Engineer: The target is an endonuclease from the TACK group, possibly a single domain of it: MVSEVVARRRNAFNVERRLVKLLSTNPENHVFRVPVSGVGEHFPDVFMVNNIEDRIVAFEVKVTSGKKVKIKGFQVSKLFRFLDAFKRYSKREAVLAVWFSSAQKWVFKRVDSLFSVDMVVTVEDESDWTPNVRLRGKA

The starting nanobody, numbered sequentially along its chain, is: QVQLVESGGGLVQAGGSLRLSCAASGFTFDDYFNAWYRQAPGKEREWVAAIIGIDAVTKYADSVKGRFTISRDNAKNTVYLQMNSLKPEDTAVYYCYVAKEDGYWGQGTQVTVSA

A model of the two together, with the target as the first chain:
Amino acid sequence: MVSEVVARRRNAFNVERRLVKLLSTNPENHVFRVPVSGVGEHFPDVFMVNNIEDRIVAFEVKVTSGKKVKIKGFQVSKLFRFLDAFKRYSKREAVLAVWFSSAQKWVFKRVDSLFSVDMVVTVEDESDWTPNVRLRGKA
Amino acid sequence: QVQLVESGGGLVQAGGSLRLSCAASGFTFDDYFNAWYRQAPGKEREWVAAIIGIDAVTKYADSVKGRFTISRDNAKNTVYLQMNSLKPEDTAVYYCYVAKEDGYWGQGTQVTVSA
């Protein structure tokens, strides 16, 4: 028997796995999913390391059946705190990855500031970050 | 067969120390994210400590910072949690997590801290 809470957890887990599969098509990407943790340290939903490119990317992952999603600034500010521990990497990127399930489309938005503000991402937005892989359903 | 096996738990008096181990068999850790979580009776599983990346950057929950130390031995495929100055509030089942693929959880080891 699946409750609404369990179904929402399954949907969030499934979209994170979808992102991991996409990024992992490049074998130089080492891609990791992080279990949601409570109070204290905050981690990205997914992160990846590419040591050839000297690159670490931290992702906040969202899914919606609708046409837009609102992202609170604290949900993305944790990405920068995580990345600050990796100063040896020359490329440290924070990215919002939104799966619009009705449109079957990813929108990727780079976050470029230390203090992220609330954002809205719509299905009509163009991605301003592109993974170094073959992207299905890209707008 | 892929397994994570935690060991080193037990009963200890407040102020005491324990060292937990988590050994992988059947696979090599990805050494990019390894962590300890814990779950007290009636509570949600909570993150405790992580060791991240090839640089072995460590992070700790506020409740354990300064008392617990996470470390990793890649040659042994093992992650450790040194727990000092234990408090009754640290009583929980401690789980090892390795972020390879969909994530691997150990079966847990009980830590009980008596007042």

Where does it sit?

Analyst: All structures and binding outcomes here are model predictions, not measurements. The nanobody covers a largely hydrophobic patch that includes target Phe32, Val34 and Phe47 on strands and Pro35, Phe43 and Phe86 in loops. All three of its binding loops, the CDRs, take part, along with framework Tyr37, Trp47 and Trp105.

Engineer: What does the nanobody mutant Asp30Phe/Asp55Asn/Asp102Ser do?

Analyst: It comes out behind in the prediction. In CDR2, neutral Asn55 loses the aspartate's salt bridge to target Arg88, and in CDR3, Ser102 leaves target Arg17. Phe30 finds no partner, so nothing appears to offset those losses.

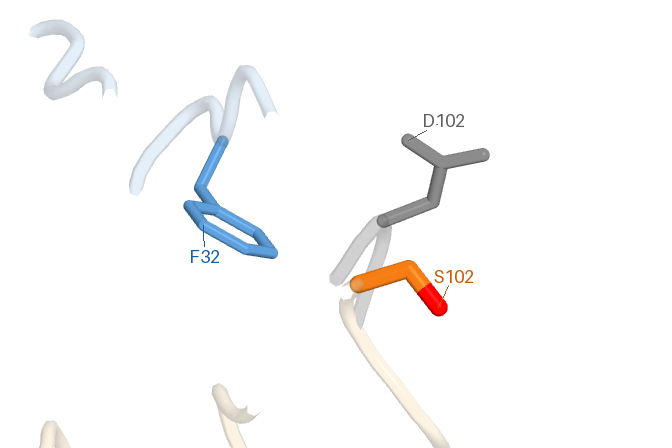
Asp102Ser near target Phe32, with the old binder overlaid on the new pose, the old side chain gray, the new orange and target residues blue. Here and below, any dashes link polar atoms that lie close in one sampled model; some don't hold up in repeat predictions, and the text doesn't count them.

Engineer: And Gly53Leu/Tyr97Glu?

Analyst: Computed binding drops sharply, with no reliable placement on the target. CDR3's Tyr97 had rested against target Pro35 and hydrogen-bonded to the backbone of target Arg33. Glutamate may be a poor substitute for that ring, though leucine could also strain CDR2 where glycine allowed flexibility.

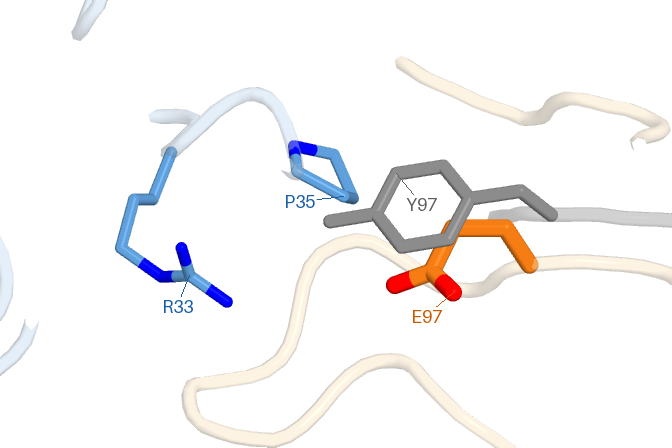
Tyr97Glu with target Arg33 and Pro35.

Engineer: What about Asp30Asn/Ala56Asp/Thr58Lys?

Analyst: It is predicted to be harmless, about level with the start. None of these positions holds a steady target contact before or after, which probably explains the tolerance.

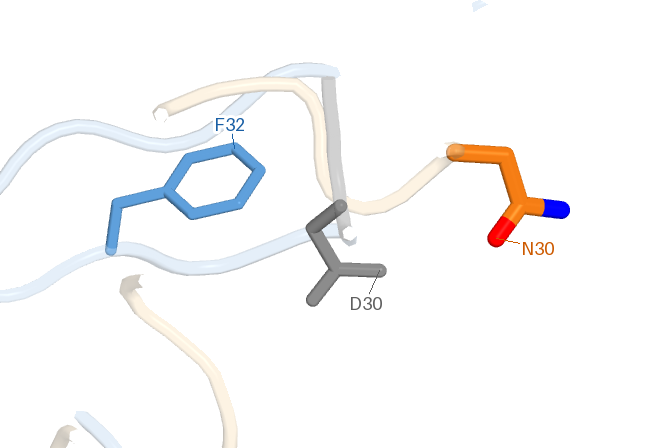
Asp30Asn near target Phe32.

Engineer: How does Val57Ile/Ala99Val/Asp102Pro fare?

Analyst: Computed binding goes down. Ile57 trades target Ala85 for Phe86, Val99 stays against target Phe32, and Pro102 only grazes target Arg17. The nanobody's Tyr97 also loses its hydrogen bond, suggesting a disturbed CDR3.

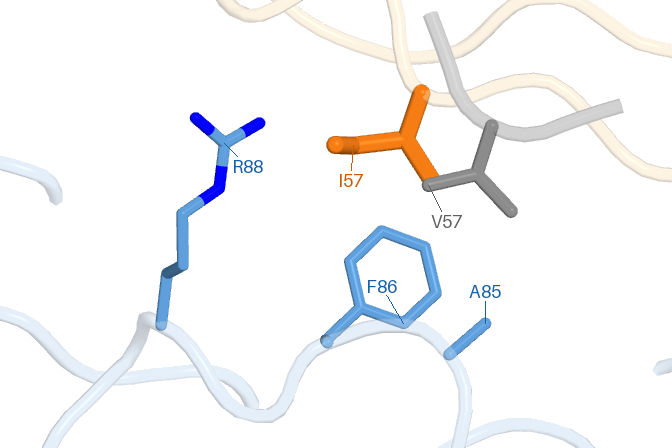
Val57Ile with target Ala85, Phe86 and Arg88.

Engineer: What happens with Tyr32Val/Ile52Pro?

Analyst: It falls far behind in the prediction, and its placement is uncertain. CDR1's Tyr32 had met target His30, Phe32 and Val49 and hydrogen-bonded to target Asn51, while CDR2's Ile52 lay against target Phe43, Phe47 and Phe86. Both replacements are smaller and may fail to reach.

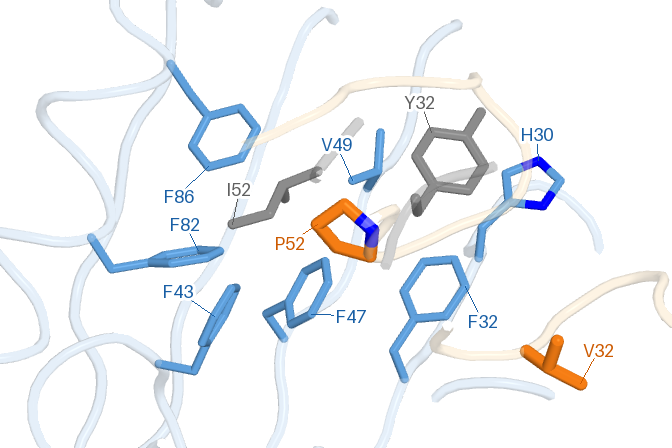
Tyr32Val/Ile52Pro among target Phe32, Phe43, Phe47 and Phe86.

Engineer: And Ile52Ala/Asp55Leu/Tyr97Trp?

Analyst: This is predicted to be very harmful, leaving no dependable pose. Alanine offers the target's phenylalanines little surface, leucine cannot form the salt bridge to target Arg88, and tryptophan may crowd target Pro35. Any could be responsible.

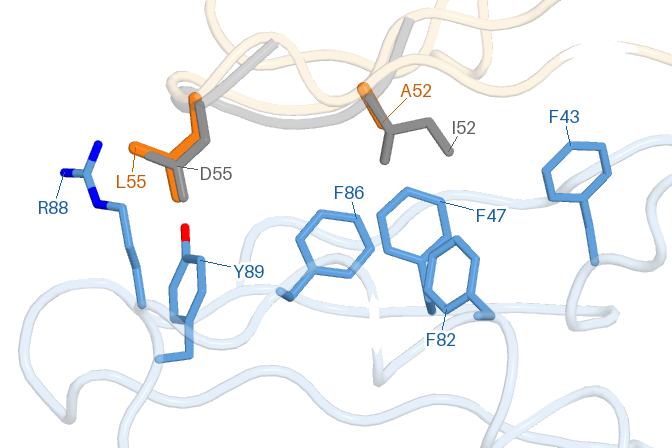
Ile52Ala/Asp55Leu overlaid on the earlier pose, with target Phe43, Phe47, Phe86 and Arg88.

Engineer: What does Ala50Tyr/Ile52Thr give?

Analyst: A large fall in computed binding, with no settled pose. CDR2's Ala50 had sat against target Phe43, where tyrosine may not fit, and threonine would bring a hydroxyl into an oily cluster.

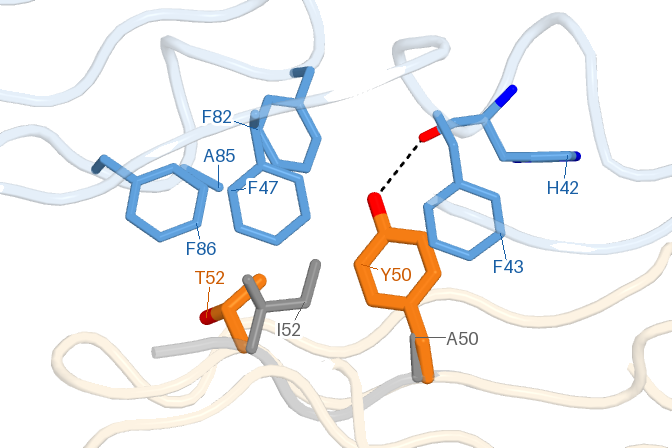
Ala50Tyr/Ile52Thr with target Phe43, Phe47 and Phe86.

Engineer: How about Tyr32Met/Ile52Leu/Asp102Asn?

Analyst: It comes out ahead in the prediction and becomes the best design so far. Met32 gives up target His30 and Asn51, keeps Phe32 and Val49, and adds Phe47 and Phe86. Leu52 moves from target Phe43 and Phe47 to Phe82 and Ala85, retaining Phe86. Flexible methionine and differently branched leucine seem to fit the patch better, even though Asn102 leaves target Arg17 and the nanobody's Asp55 loses its salt bridge.

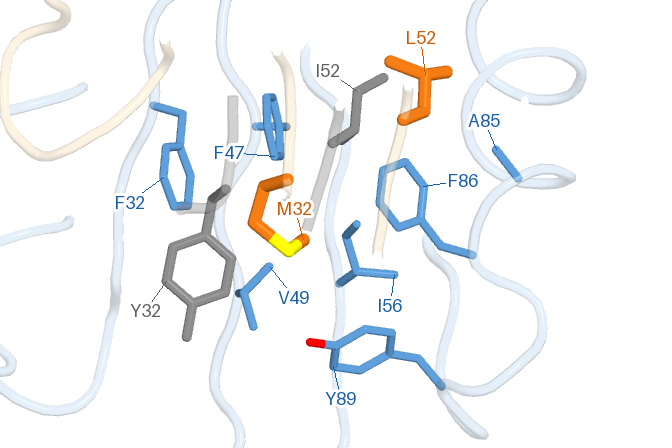
Tyr32Met/Ile52Leu with target Phe32, Phe47, Val49, Ala85 and Phe86.

Engineer: From that design, what does Met32Tyr/Leu52Ile do?

Analyst: Computed binding goes down steeply. Tyr32 merely brushes target Phe32, Ile52 touches target Phe43 and Phe86 but misses Phe82 and Ala85, and the nanobody's Asp30 loses its contact with target Phe32. Since Asn102 remains, the earlier gain appears to depend on Met32, Leu52 or both.

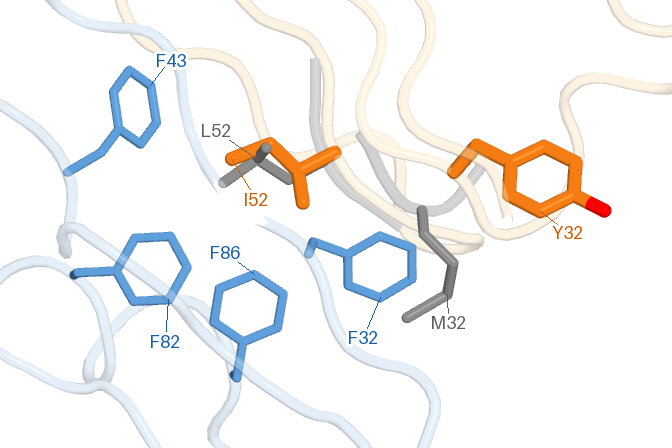
Met32Tyr/Leu52Ile with target Phe32, Phe43, Phe82 and Phe86, the old binder overlaid on the new pose.

Engineer: And Met32Asn/Leu52Asn/Ala99Glu?

Analyst: It is predicted to be strongly harmful, with no credible placement. All three positions had touched target phenylalanines, and burying amides or a charge there would probably cost hydration with little in return.

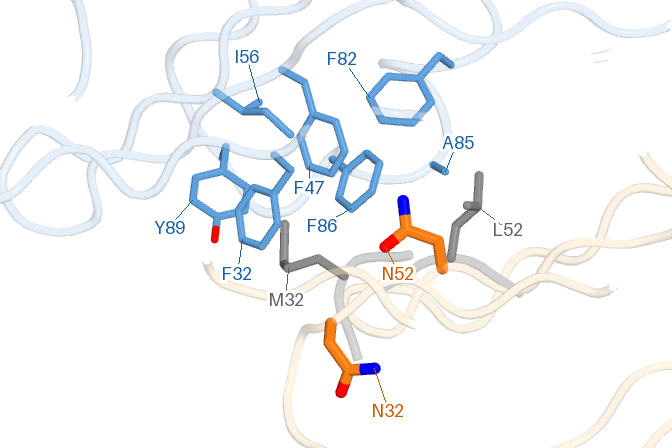
Met32Asn/Leu52Asn overlaid on the earlier pose, with target Phe32, Phe47, Phe82 and Phe86.

Engineer: What about Lys59Ala/Tyr97Lys?

Analyst: The prediction puts it far behind, without a trustworthy pose. Alanine removes the long CDR2 side chain that lay against target Phe43, and lysine replaces the ring on target Pro35 with a flexible, charged chain. Either could matter.

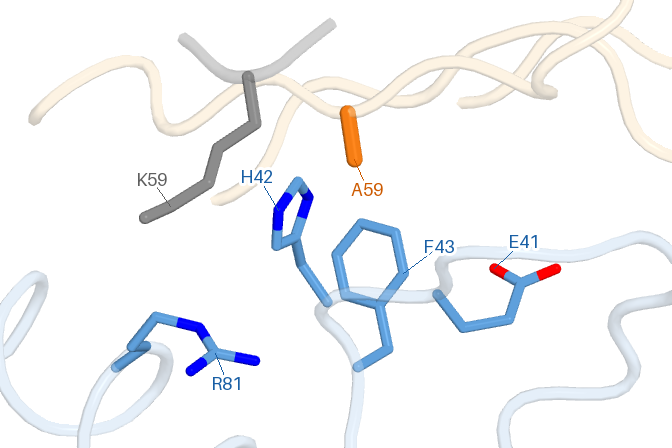
Lys59Ala with target Glu41, His42, Phe43 and Arg81.

Engineer: And Lys59Gln/Tyr97Phe?

Analyst: Computed binding goes up, making this the best design so far. Phe97 stays on target Pro35 without the hydrogen bond, so the ring seems to matter more than the hydroxyl. Gln59 only skims target Phe43 and Arg81. Removing a positive charge near that arginine might help, but the contacts don't explain the gain.

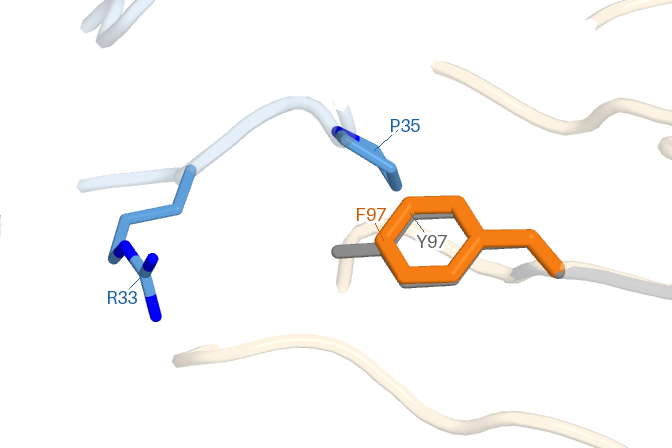
Tyr97Phe with target Arg33 and Pro35.

Engineer: With those carried forward, how does Asp30Tyr/Phe33Met/Ala50Val fare?

Analyst: It is predicted to be very harmful. The nanobody adopts a different pose, and Tyr30 lacks the aspartate's contact with target Phe32. CDR1's Met33 keeps target Val34, Phe43 and Phe47 and adds Phe32, while Val50 still meets target Phe43. The altered shapes may fit less snugly despite those contacts.

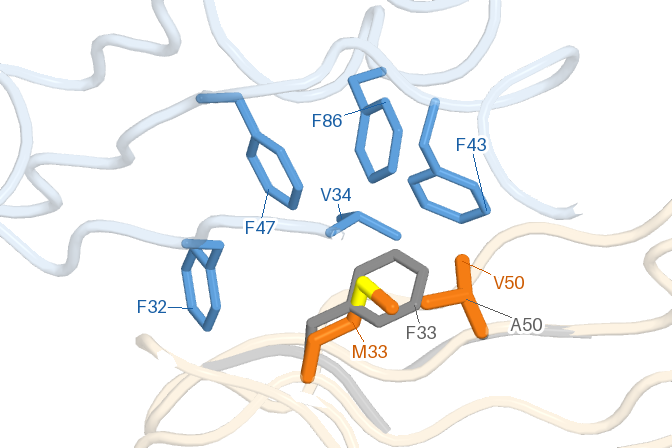
Phe33Met/Ala50Val with target Phe32, Val34, Phe43 and Phe47, the old binder overlaid on the new pose.

Engineer: What does Glu101Ala/Asn102Asp do?

Analyst: Computed binding falls a long way, and the pose becomes unreliable. In CDR3, Glu101 had only brushed target Val31, Phe32 and Arg33, and Asn102 target Val20 and Arg33. Such light contacts don't account for so large a loss.

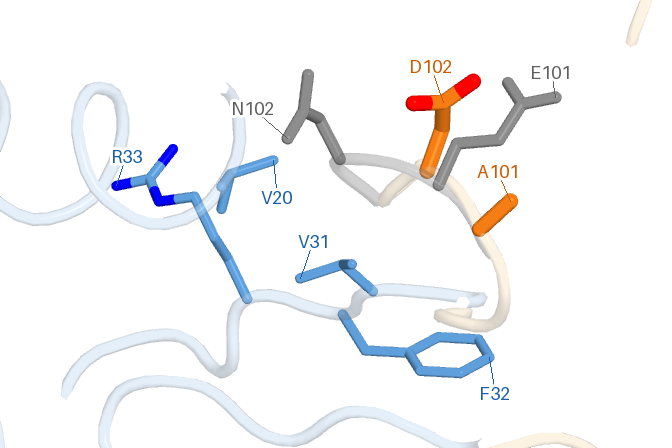
Glu101Ala/Asn102Asp overlaid on the earlier pose, with target Val20, Val31, Phe32 and Arg33.

Engineer: And Met32Tyr/Ile54Asn/Phe97Tyr?

Analyst: It comes out far behind in the prediction. Tyr97 regains its hydrogen bond, but Tyr32 hardly reaches target Phe32, and CDR2's Asn54 loses the isoleucine's contact with target Arg88. As the pose shifts, the nanobody's Trp47 trades target Ser37 for Val39, its Asp30 leaves target Phe32, and its Leu52 leaves target Ala85. Both mutants restoring Tyr32 lose heavily, which points to methionine without isolating it.

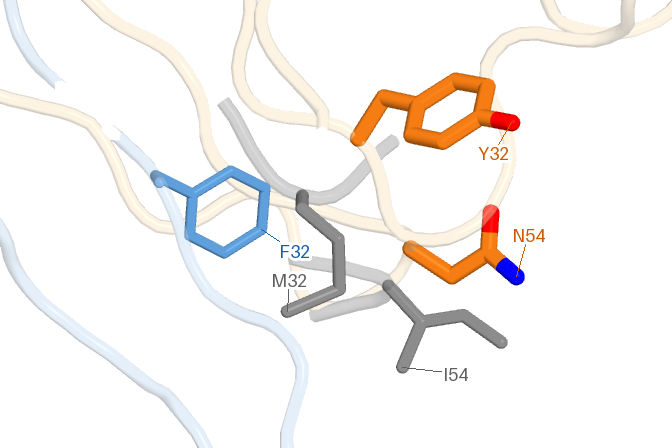
Met32Tyr/Ile54Asn near target Phe32, the old binder overlaid on the new pose.

Engineer: What about Phe33Asn/Ile54Glu/Asn102Leu?

Analyst: It is predicted to be severely harmful, with no convincing placement. Asn33 removes the ring between target Val34, Phe43 and Phe47, a plausible cause. Glu54 could in principle pair with target Arg88, and position 102 had only light contacts, but neither edit can be judged separately.

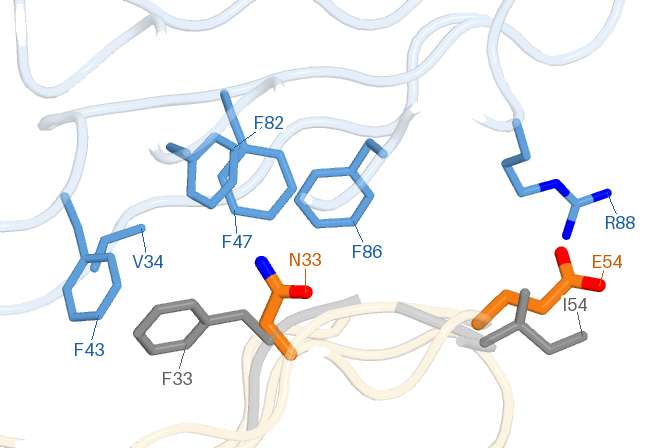
Phe33Asn/Ile54Glu overlaid on the earlier pose, with target Val34, Phe43, Phe47 and Arg88.

Engineer: Which design is best overall?

Analyst: The one carrying Tyr32Met/Ile52Leu/Lys59Gln/Tyr97Phe/Asp102Asn. It comes out far ahead of the start in the prediction, with moderate confidence in its interface. Its sequence is: QVQLVESGGGLVQAGGSLRLSCAASGFTFDDMFNAWYRQAPGKEREWVAAILGIDAVTQYADSVKGRFTISRDNAKNTVYLQMNSLKPEDTAVYYCFVAKENGYWGQGTQVTVSA

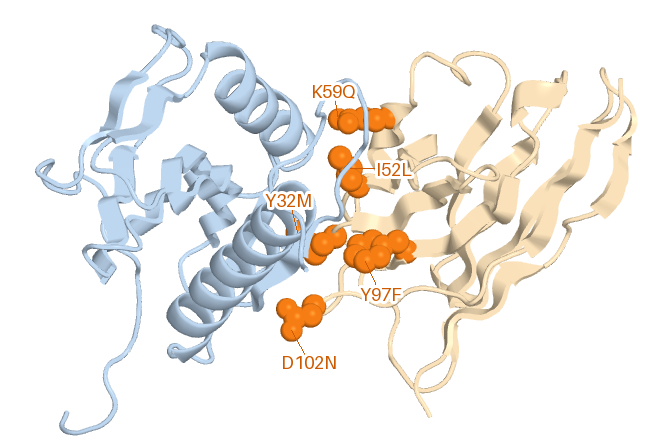
The final complex, target pale blue and binder pale orange, with side chains that differ from the start as orange spheres.

Engineer: What does this target want from a binder?

Analyst: The predictions favor well-fitted hydrophobic side chains against its phenylalanines. That means flexible Met32 reaching target Phe32, Phe47, Val49 and Phe86, aromatic Phe33 against target Val34, Phe43 and Phe47, and Leu52 against target Phe82, Ala85 and Phe86. Small alanines at binder positions 50 and 99 meet target Phe43 and Phe32, while Ile54 lies along target Arg88.

The nanobody's Phe97, Tyr37 and Trp105 gather around target Pro35, with Tyr37 hydrogen-bonding to its backbone. Framework Trp47 covers target Ser37, His42 and Phe43, and framework Glu44 forms a salt bridge with target Arg9.

The predictions disfavor small or polar replacements at binder positions 32, 33 and 52, charge at 97 and added bulk at 50, and they urge caution at 101 and 102, though all this rests on combined edits. The starting polar bonds from binder positions 32, 55 and 97 appear expendable when the hydrophobic fit is good.